Mutating an antibody Fv against TonB

The target is the energy transducer TonB from Pseudomonas.

Target sequence: PQPPKPVEKKPEPPKEKPSEEPPSDTPPTQAPPQKSAQPSPGPSPQQLAAKASWEGTLLAHLQKYKKYPPGAQARGKEGLNRLKFVVDAEGNVLSYELVGLSGNADLDRATLDMIRRAQPLPKPPADMVKSGSIEIVAPFVYNIEKRRR

Starting Fv, with the heavy and light chains each numbered sequentially: VH: DVQLQESGPSLVKPSQTLSLTCSVTGDSNGVYELSWIRKFPGNRLEYMGYVDIRGITYYNPSLKSRISITRDTSKNQYYLDLNSVTTEDTATYYCANQDKGYWGQGTLVTVSA VL: DIVLTQSPATLSVTPGNSVSLSCRASQSVFYLLHWYQQKSHESPRLLIKYGKTLESGIPSRFRGRGRGTRFRLSINSVETEDFGMYFCQQFSFSGDTFGGGTKLEIK

The two are predicted to dock like this:
């Protein structure tokens, strides 16, 4: 009985970019019965629920550290920016970068200051950090609610 | 006030590239990003992506291999290219600035042989 | 993908009466949800930002409520100009999605 001699795949493309492209499938093997011949299924319902719960906890956590710059607030500056950040299994932020600008430099700086202060973040579920970290893109809103009698 | 207007062909053949332009006129100083959204027959809306003033883009993962969004700051125009279209890409295409709530009038593009 | 489910699909109302439209998200979107109105042959019109903030120029009979996974748009004393489609849009994580819409029509 000879096991098949696996051939090293052509060197993988550069480490997957943090893109939405699916990872490469593992080549099939013939020896084991069963489900190893299929691509990995999507996340289980339990995994989806854990992801959703963590994302909600994450947003609530970050909101506590978001500060509206007083000068920008006094001048009525509003906006939304988007931050890409990478989180490890312990909640540490390994990198961050604005991928959407608010149109106001003070609001954009405020979001960068916020992510630094908010560490450690809530720990991601283990399934989300299988490669050691996970990349998140999140929006941050600076809005002045008008209150009228 | 800001006005957005889409332009481009109304008919595209399968396998070709759908190319649209969004022209921004009026007081555009507050327009820091522009999105493309499409509405399919049957009223389903799909967010396609955006480009910001720096040229940084975001694309819906379902379109990522086929979509390109760019801008020309000197003309205040934004462009959508969608490669390898099929009849499933038949839709009304809108450009929009979601932060300020500005939307173009939309342009119907039919993909048909 | 975050799915937004709008209900009812169609709502018939006599002008003057009040209505409430529902948008439910498959996971929490916090307050990161907008409401739009779209009449036939027109572009969408932003009504409510961030779940509850009324957009400038929108009549006060429109009101948004909700946070997390459950959002509602209320229209007090519906006027004839209010008939048309209403959509919710979320923009919380890794991609914006829209609900399927509610058609508000005259009874």
């Amino acid at each position: 009985p000879q096991p098949p001699k696996p051939v090293e795949k052509k060197p993988e493309p550069p480490k997957e970019k943090p893109s939405e492209e699916p990872p490469s499938d593992t080549p099939p093997t013939q020896a084991p019965p069963q489900k190893s011949a299929q691509p990995s299924p999507g996340p289980s319902p339990q995994q989806l629920a854990a992801k959703a719960s963590w994302e909600g906890t994450l947003l609530a956590h970050l909101q506590k550290y978001k500060k509206y710059p007083p000068g920008a607030q006094a001048r009525g500056k509003e906006g939304l920016n988007r931050l890409k950040f990478v989180v490890d299994a312990e909640g540490n932020v390994l990198s961050y970068e604005l991928v959407g600008l608010s149109g106001n430099a003070d609001l954009d700086r405020a979001t960068l200051d916020m992510i630094r202060r908010a560490q450690p973040l809530p720990k991601p579920p283990a399934d989300m950090v299988k490669s050691g970290s996970i990349e998140i893109v999140a929006p941050f809103v600076y809005n002045i609610e008008k209150r009228r009698r | 006030d800001v006005q957005l207007q889409e332009s481009g062909p109304s008919l595209v053949k399968p396998s070709q590239t759908l190319s649209l332009t969004c022209s921004v006129t009026g007081d555009s100083n507050g327009v820091y990003e522009l999105s493309w959204i499409r509405k399919f027959p049957g009223n389903r809306l799909e967010y396609m992506g955006y480009v910001d003033i720096r040229g940084i883009t975001y694309y819906n993962p379902s379109l990522k291999s086929r979509i390109s969004i760019t801008r020309d700051t000197s003309k205040n125009q934004y462009y959508l290219d969608l490669n390898s279209v099929t009849t499933e890409d038949t839709a009304t295409y809108y450009c929009a600035n979601q932060d300020k709530g500005y939307w173009g009038q939309g342009t119907l593009v039919t993909v048909s042989a | 993908d975050i799915v937004l489910t709008q209900s009812p699909a169609t709502l018939s109302v006599t002008p003057g009466n009040s209505v409430s439209l529902s948008c439910r998200a498959s996971q929490s979107v916090f307050y990161l949800l907008h409401w739009y109105q779209q009449k036939s042959h027109e572009s969408p019109r932003l009504l409510i930002k961030y779940g509850k903030t009324l957009e400038s120029g929108i009549p006060s009979r429109f009101r948004g409520r909700g946070r997390g996974t459950r959002f509602r748009l209320s229209i007090n004393s519906v006027e004839t100009e209010d008939f048309g489609m209403y959509f919710c849009q979320q923009f919380s994580f890794s991609g914006d999605t829209f609900g399927g819409g509610t058609k508000l029509e005259i009874k």

All structures and outcomes here are computed rather than measured, with each mutation's effect inferred from how favorable the predicted interface looks.

1. What happens when the starting design, the first template, takes heavy R54P, heavy D99N and light Y31A? Prediction: affinity is much lower, and the template stays. In the template, heavy Arg54 hydrogen-bonds to the backbone of target Leu98 and lies against Leu101, while heavy Asp99 only grazes Gly79 and Leu80. Light Tyr31 hydrogen-bonds to target Gln63 and Lys66 and rests on Val141. Proline and alanine cannot supply those side-chain hydrogen bonds, which may explain the loss. The variant has no reliable placement on TonB, so its new contacts are unknown.

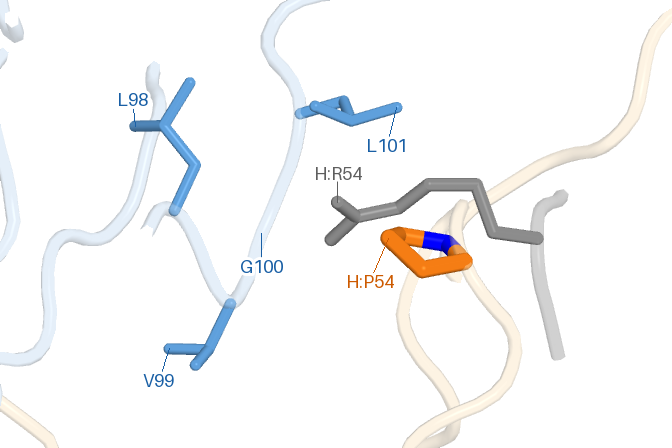
Heavy R54P, laid onto the template's pose near target Leu98, Val99, Gly100 and Leu101, with the old side chain gray, the new one orange and target residues blue. These views use one predicted model apiece and draw its polar contacts as dashes; only those that persist from model to model count as bonds in the text.

2. How does the template respond to heavy I53N, light Y31V and light Y50F? Prediction: the modelled interaction gets far weaker, and the variant is dropped. Heavy Ile53 covers target Leu101, a nonpolar partner less suited to asparagine. Light Tyr50 lies on target Val141 and Asn143, and phenylalanine keeps its ring. Valine at light 31 cannot hydrogen-bond to target Gln63 or Lys66. Again no dependable pose emerges. Both variants so far remove light Tyr31, which suggests that it matters, though neither isolates it.

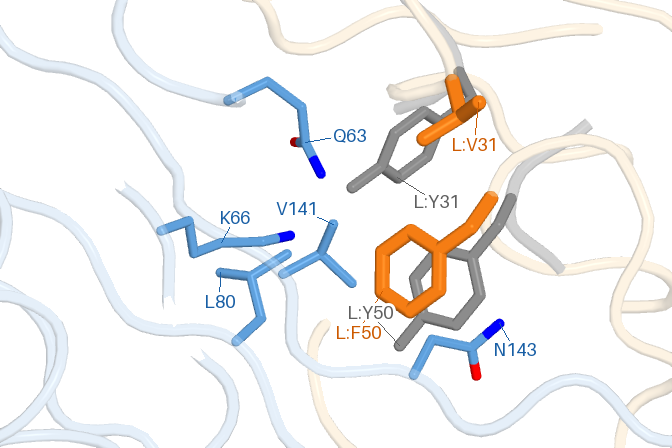
Light Y50F and Y31V with target Gln63, Lys66, Leu80, Val141 and Asn143.

3. What follows from heavy Y32E, heavy R54K and light F93L? Prediction: the set is expected to reduce affinity sharply, so the template is unchanged. Heavy Tyr32 sits on target Gly103, heavy Arg54 reaches Leu98 and Leu101, and light Phe93 fits against Glu55, Leu59 and Ile136. Glutamate puts a negative charge where a ring was, while the other two mutations are more conservative. The variant's position is too uncertain for contacts to identify the cause.

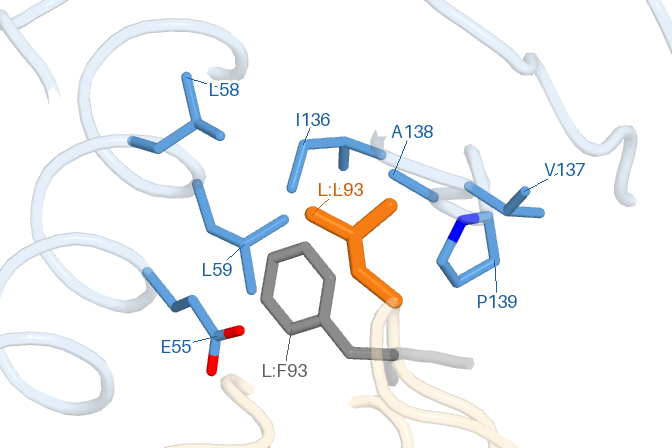
Light F93L, laid onto the template's pose, with target Glu55, Leu58, Leu59 and Ile136 through Pro139.

4. What does light F30L do alone? Prediction: the modelled interface improves greatly, and this variant becomes the template. Leucine in CDR-L1 touches the same target helix residues as phenylalanine, Leu59 and Gln63. The pose shifts, bringing light Tyr31 against target Gln63 and light Phe93 against Ala138. The smaller, more flexible side chain probably lets its neighbors settle closer while still covering the hydrophobic Leu59.

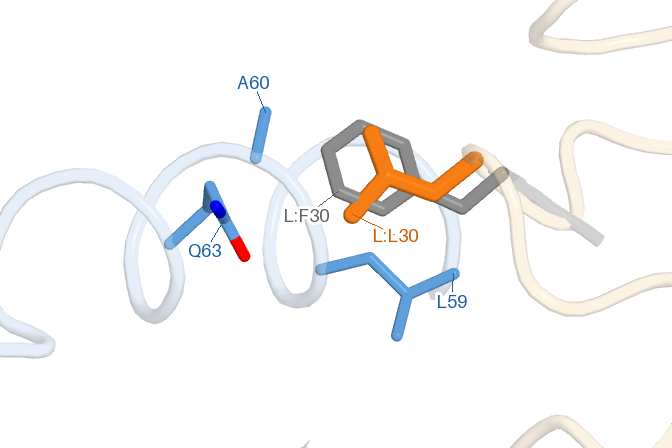
Light F30L with target Leu59, Ala60 and Gln63.

5. With light Leu30 in place, what comes of heavy Y50K, light Q27P and light F91I? Prediction: affinity is far lower, and none is kept. Heavy Tyr50 lies along target Arg82 and hydrogen-bonds to the Val99 backbone, whereas lysine brings a positive charge close to that arginine. Proline at light 27 still touches target Ala52 but loses glutamine's hydrogen bond to Glu55. Light 91 trades contact with target Leu80 for a backbone hydrogen bond to Arg82, in a different overall pose. Charge repulsion and the lost contacts are all plausible contributors.

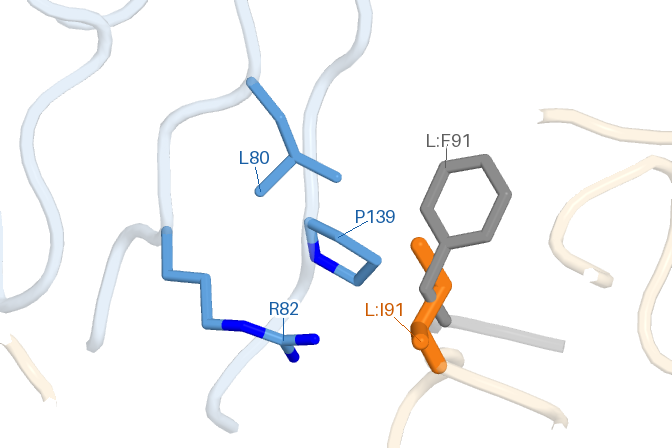
Light F91I with target Leu80, Arg82 and Pro139.

6. How do light S28A, L32H and S92D fare together? Prediction: they are computed to be highly unfavorable, and the template stands. All three original residues brush target Leu59, with light Ser28 also near Gly56, Leu32 near Pro139 and Val141, and Ser92 near Pro139. This patch is nonpolar, so burying histidine or a charged aspartate could be costly. That remains an inference, because the model cannot dock the variant convincingly.

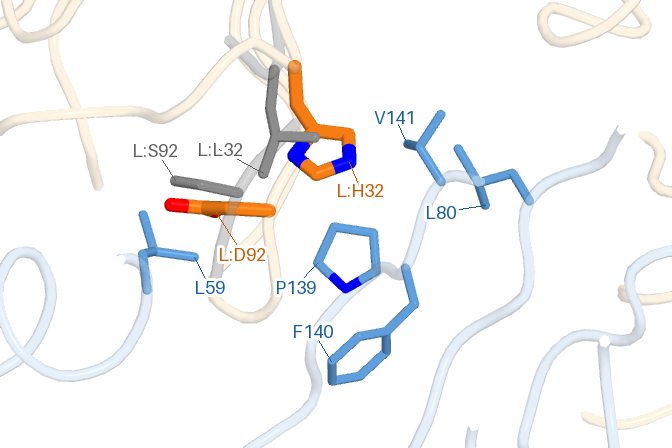
Light L32H and S92D, laid onto the template's pose, with target Leu59, Leu80, Pro139, Phe140 and Val141.

7. What is the effect of light D96F? Prediction: the modelled interaction gets weaker, so aspartate stays. Asp96 in CDR-L3 makes only marginal contact with target Arg82, while phenylalanine presses against it and the pose shifts. The added contact does not pay off, perhaps because the ring crowds the site or because a negative charge near the arginine is useful.

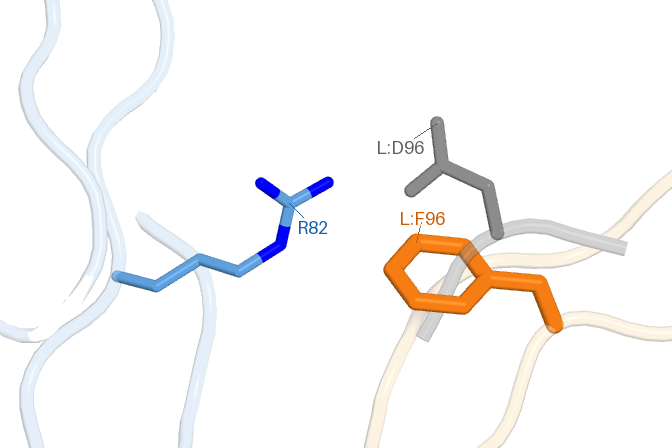
Light D96F with target Arg82.

8. What results from heavy Y50F, light L32F and light T53R? Prediction: affinity is about the same, and the template is retained. Heavy Phe50 loses the hydrogen bond to the target Val99 backbone but lies against Arg82, Val99 and Gly100. Light Phe32 covers target Leu59, Pro139 and Val141, which leucine only skims. Light Arg53 keeps threonine's hydrogen bond to target Asn143 and adds a salt bridge with Glu78. The pose shifts, and gains and losses may cancel.

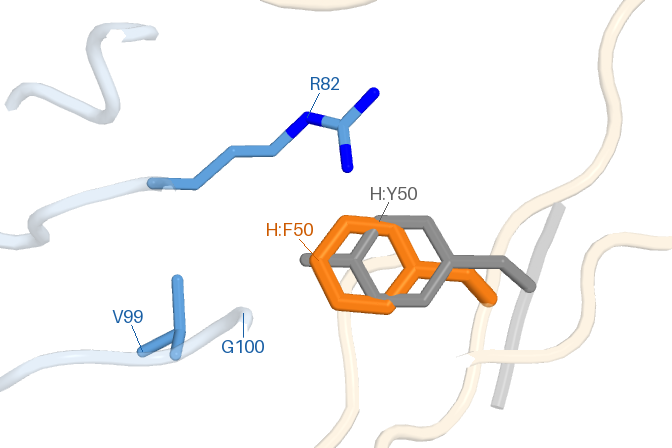
Heavy Y50F with target Arg82, Val99 and Gly100.

9. What about heavy V31R, heavy Y32K and light F93L? Prediction: the combination is expected to enhance affinity, and it becomes the template. Neither valine nor arginine at heavy 31 holds a steady contact. Heavy Lys32 touches target Ser102 as well as Gly103, the tyrosine's partner. Light Leu93 keeps target Glu55, Leu59 and Ala138 but gives up Leu58 and Ile136. As the pose shifts, heavy Gln98 hydrogen-bonds to the backbones of target Leu80 and Leu101, which may account for the gain, although heavy Lys100 comes near the like-charged Arg82. F93L also appears in variant 3, so its effect cannot be judged apart from its companions and template.

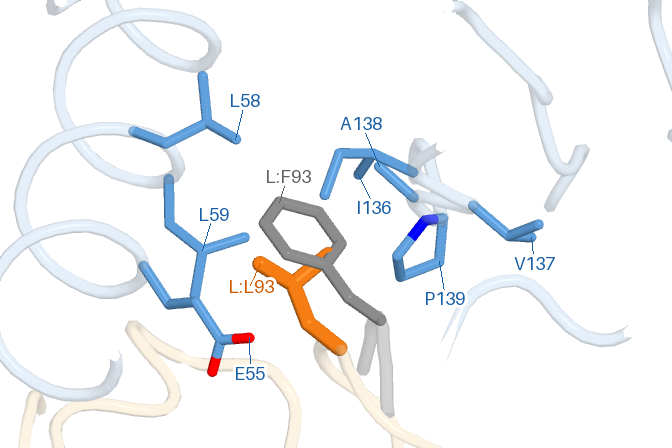
Light F93L with target Glu55, Leu58, Leu59 and Ile136 through Pro139.

10. What happens on adding heavy E33V, heavy K100Y and light K52S? Prediction: affinity is higher, and all three are carried forward. Heavy Val33 replaces a salt bridge to target Arg82 with nonpolar contact, and heavy Tyr100 grazes that arginine without lysine's repelling charge. Light Ser52 gives up a salt bridge to target Glu145. In the shifted pose, heavy Arg31 lies on target Leu101 and forms a backbone-to-backbone hydrogen bond with it, and heavy Asp52 meets Val99. Heavy Tyr50 leaves target Arg82, and heavy Arg54 leaves Leu98 and Leu101. Relieved repulsion and a new fit around Val99 and Leu101 may outweigh the lost salt bridges.

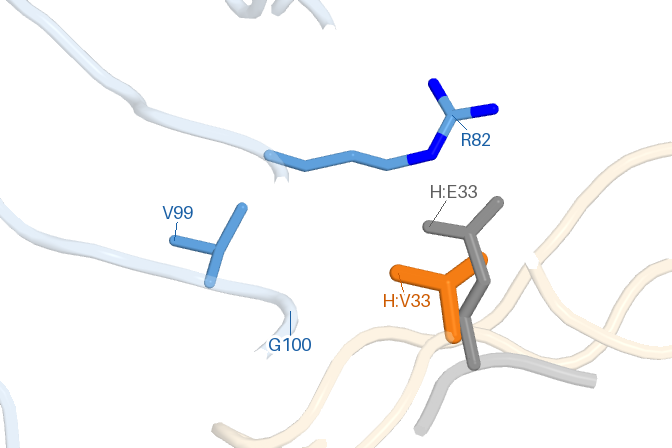
Heavy E33V with target Arg82, Val99 and Gly100, the old binder laid onto the new pose.

11. How does this template take heavy R54P, light S92L and light S94P? Prediction: the modelled interface deteriorates badly, and the variant is set aside. Heavy Arg54 now forms a salt bridge with target Glu97, close to the like-charged Lys84, and touches Val99; proline retains only Val99. Light Leu92 rests on target Leu59, which serine merely brushes. Light Pro94 touches target Val137 but forfeits serine's hydrogen bonds to Lys51 and Glu55. Light Phe91 gains target Leu80, while heavy Arg31 and Lys32 lose Leu101. The new hydrophobic contacts apparently cannot make up for these losses.

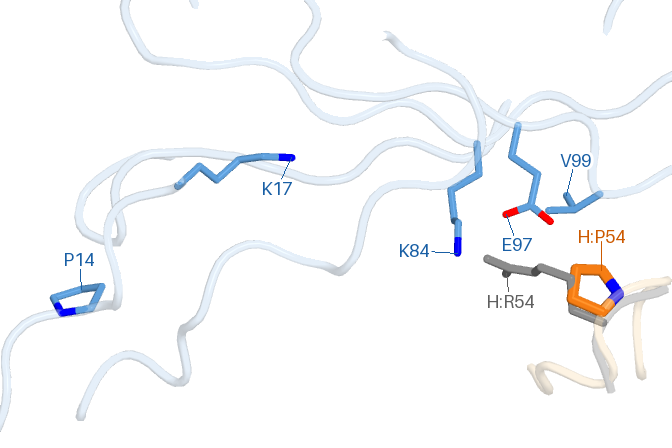
Heavy R54P with target Pro14, Lys17, Lys84, Glu97 and Val99.

12. What do light L32I, F91H and L93Y do? Prediction: they are computed to be strongly unfavorable, leaving the template as it is. Light Leu32 and Phe91 both rest on target Pro139, and light Leu93 fits among Glu55, Leu59 and Ala138. Altered branching, a polar ring and added bulk could each disturb this largely hydrophobic cluster, but there is no trustworthy pose to show which does.

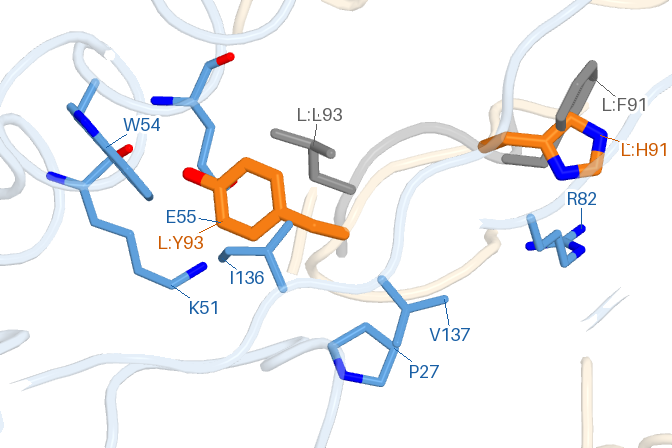
Light L93Y and F91H, laid onto the template's pose, with target Pro27, Lys51, Trp54, Glu55, Arg82, Ile136 and Val137.

13. What does heavy R54K do by itself? Prediction: the modelled interaction is essentially unchanged, and arginine stays. Lysine preserves the salt bridge to target Glu97 but no longer lies against Glu97 and Val99 or sits close to Lys84. The pose shifts, and heavy Lys32 loses target Leu101. In this template, either positive side chain seems adequate.

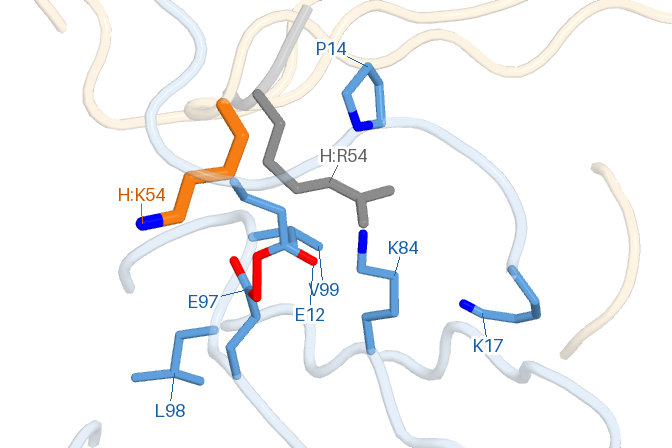
Heavy R54K with target Glu12, Pro14, Lys17, Lys84, Glu97, Leu98 and Val99.

14. What comes of heavy R31K, heavy T57S and light L32F? Prediction: affinity holds roughly level, and the template is kept. Heavy Lys31 lacks arginine's contacts with target Leu101, and heavy Lys32 loses that residue too. Heavy Ser57 forms a backbone hydrogen bond with target Ser19, where threonine has no steady partner. Light Phe32 extends leucine's contact with target Pro139 to Leu59 and Val141. Heavy Arg54 also meets target Lys84, and heavy Gln98 meets Arg82. As in variant 8, a set containing the larger ring at light 32 brings no net gain.

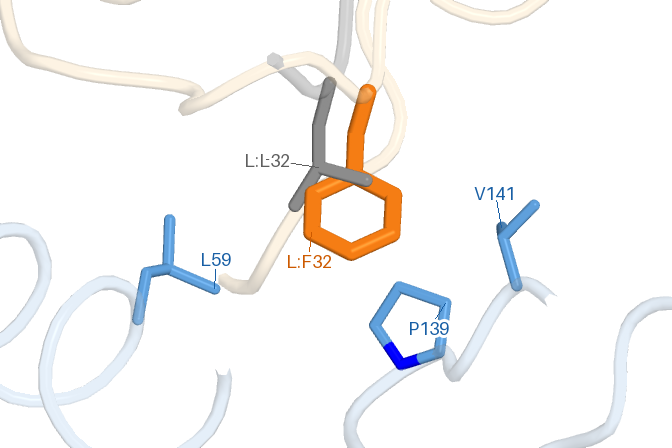
Light L32F with target Leu59, Pro139 and Val141.

The best design is variant 10, with a confidently modelled interface and much higher predicted affinity than the start. It carries heavy V31R, Y32K, E33V and K100Y, and light F30L, K52S and F93L.

Final sequence: VH: DVQLQESGPSLVKPSQTLSLTCSVTGDSNGRKVLSWIRKFPGNRLEYMGYVDIRGITYYNPSLKSRISITRDTSKNQYYLDLNSVTTEDTATYYCANQDYGYWGQGTLVTVSA VL: DIVLTQSPATLSVTPGNSVSLSCRASQSVLYLLHWYQQKSHESPRLLIKYGSTLESGIPSRFRGRGRGTRFRLSINSVETEDFGMYFCQQFSLSGDTFGGGTKLEIK

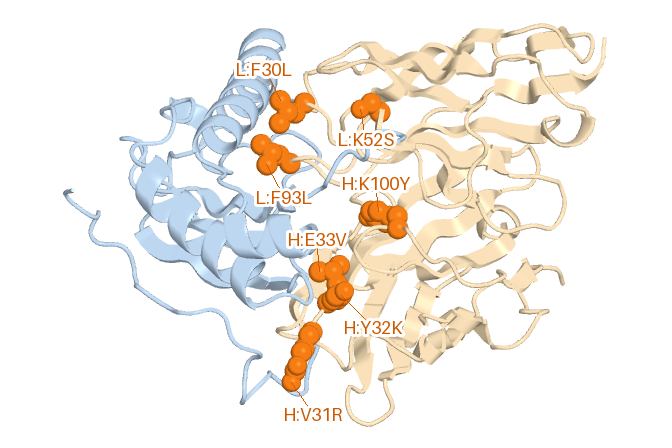
The final complex, with the target pale blue, the binder pale orange and side chains that differ from the start as orange spheres.

On the light chain, the predictions favor hydrophobic side chains over target Leu59, Ala138 and Pro139: leucine at 30, 32 and 93, and phenylalanine at 91. Leucine at light 30 is the only gain traced to a single mutation. Around this patch they favor hydrogen-bonding side chains, with light Tyr31 meeting target Gln63 and Lys66, Gln27 meeting Glu55, Ser94 meeting Lys51 and Glu55, and Thr53 meeting Asn143 and Glu145. Light Tyr50 adds a ring over target Val141 and Asn143.

On the heavy chain, they favor Arg31, Lys32 and Ile53 around target Leu101, with Ile53 also covering Val99, and Gln98 bonding to the target backbone at Leu80 and Leu101. Heavy 54 suits a positive residue facing target Glu97, while uncharged residues at heavy 33 and 100 suit Arg82.

The predictions argue against phenylalanine at light 96. Less certainly, since these mutations come in groups, they disfavor lysine beside target Arg82, proline at heavy 54 or light 27 or 94, removal of light Tyr31, and histidine or aspartate against the Leu59 and Pro139 patch. More contacts alone do not reliably raise predicted affinity.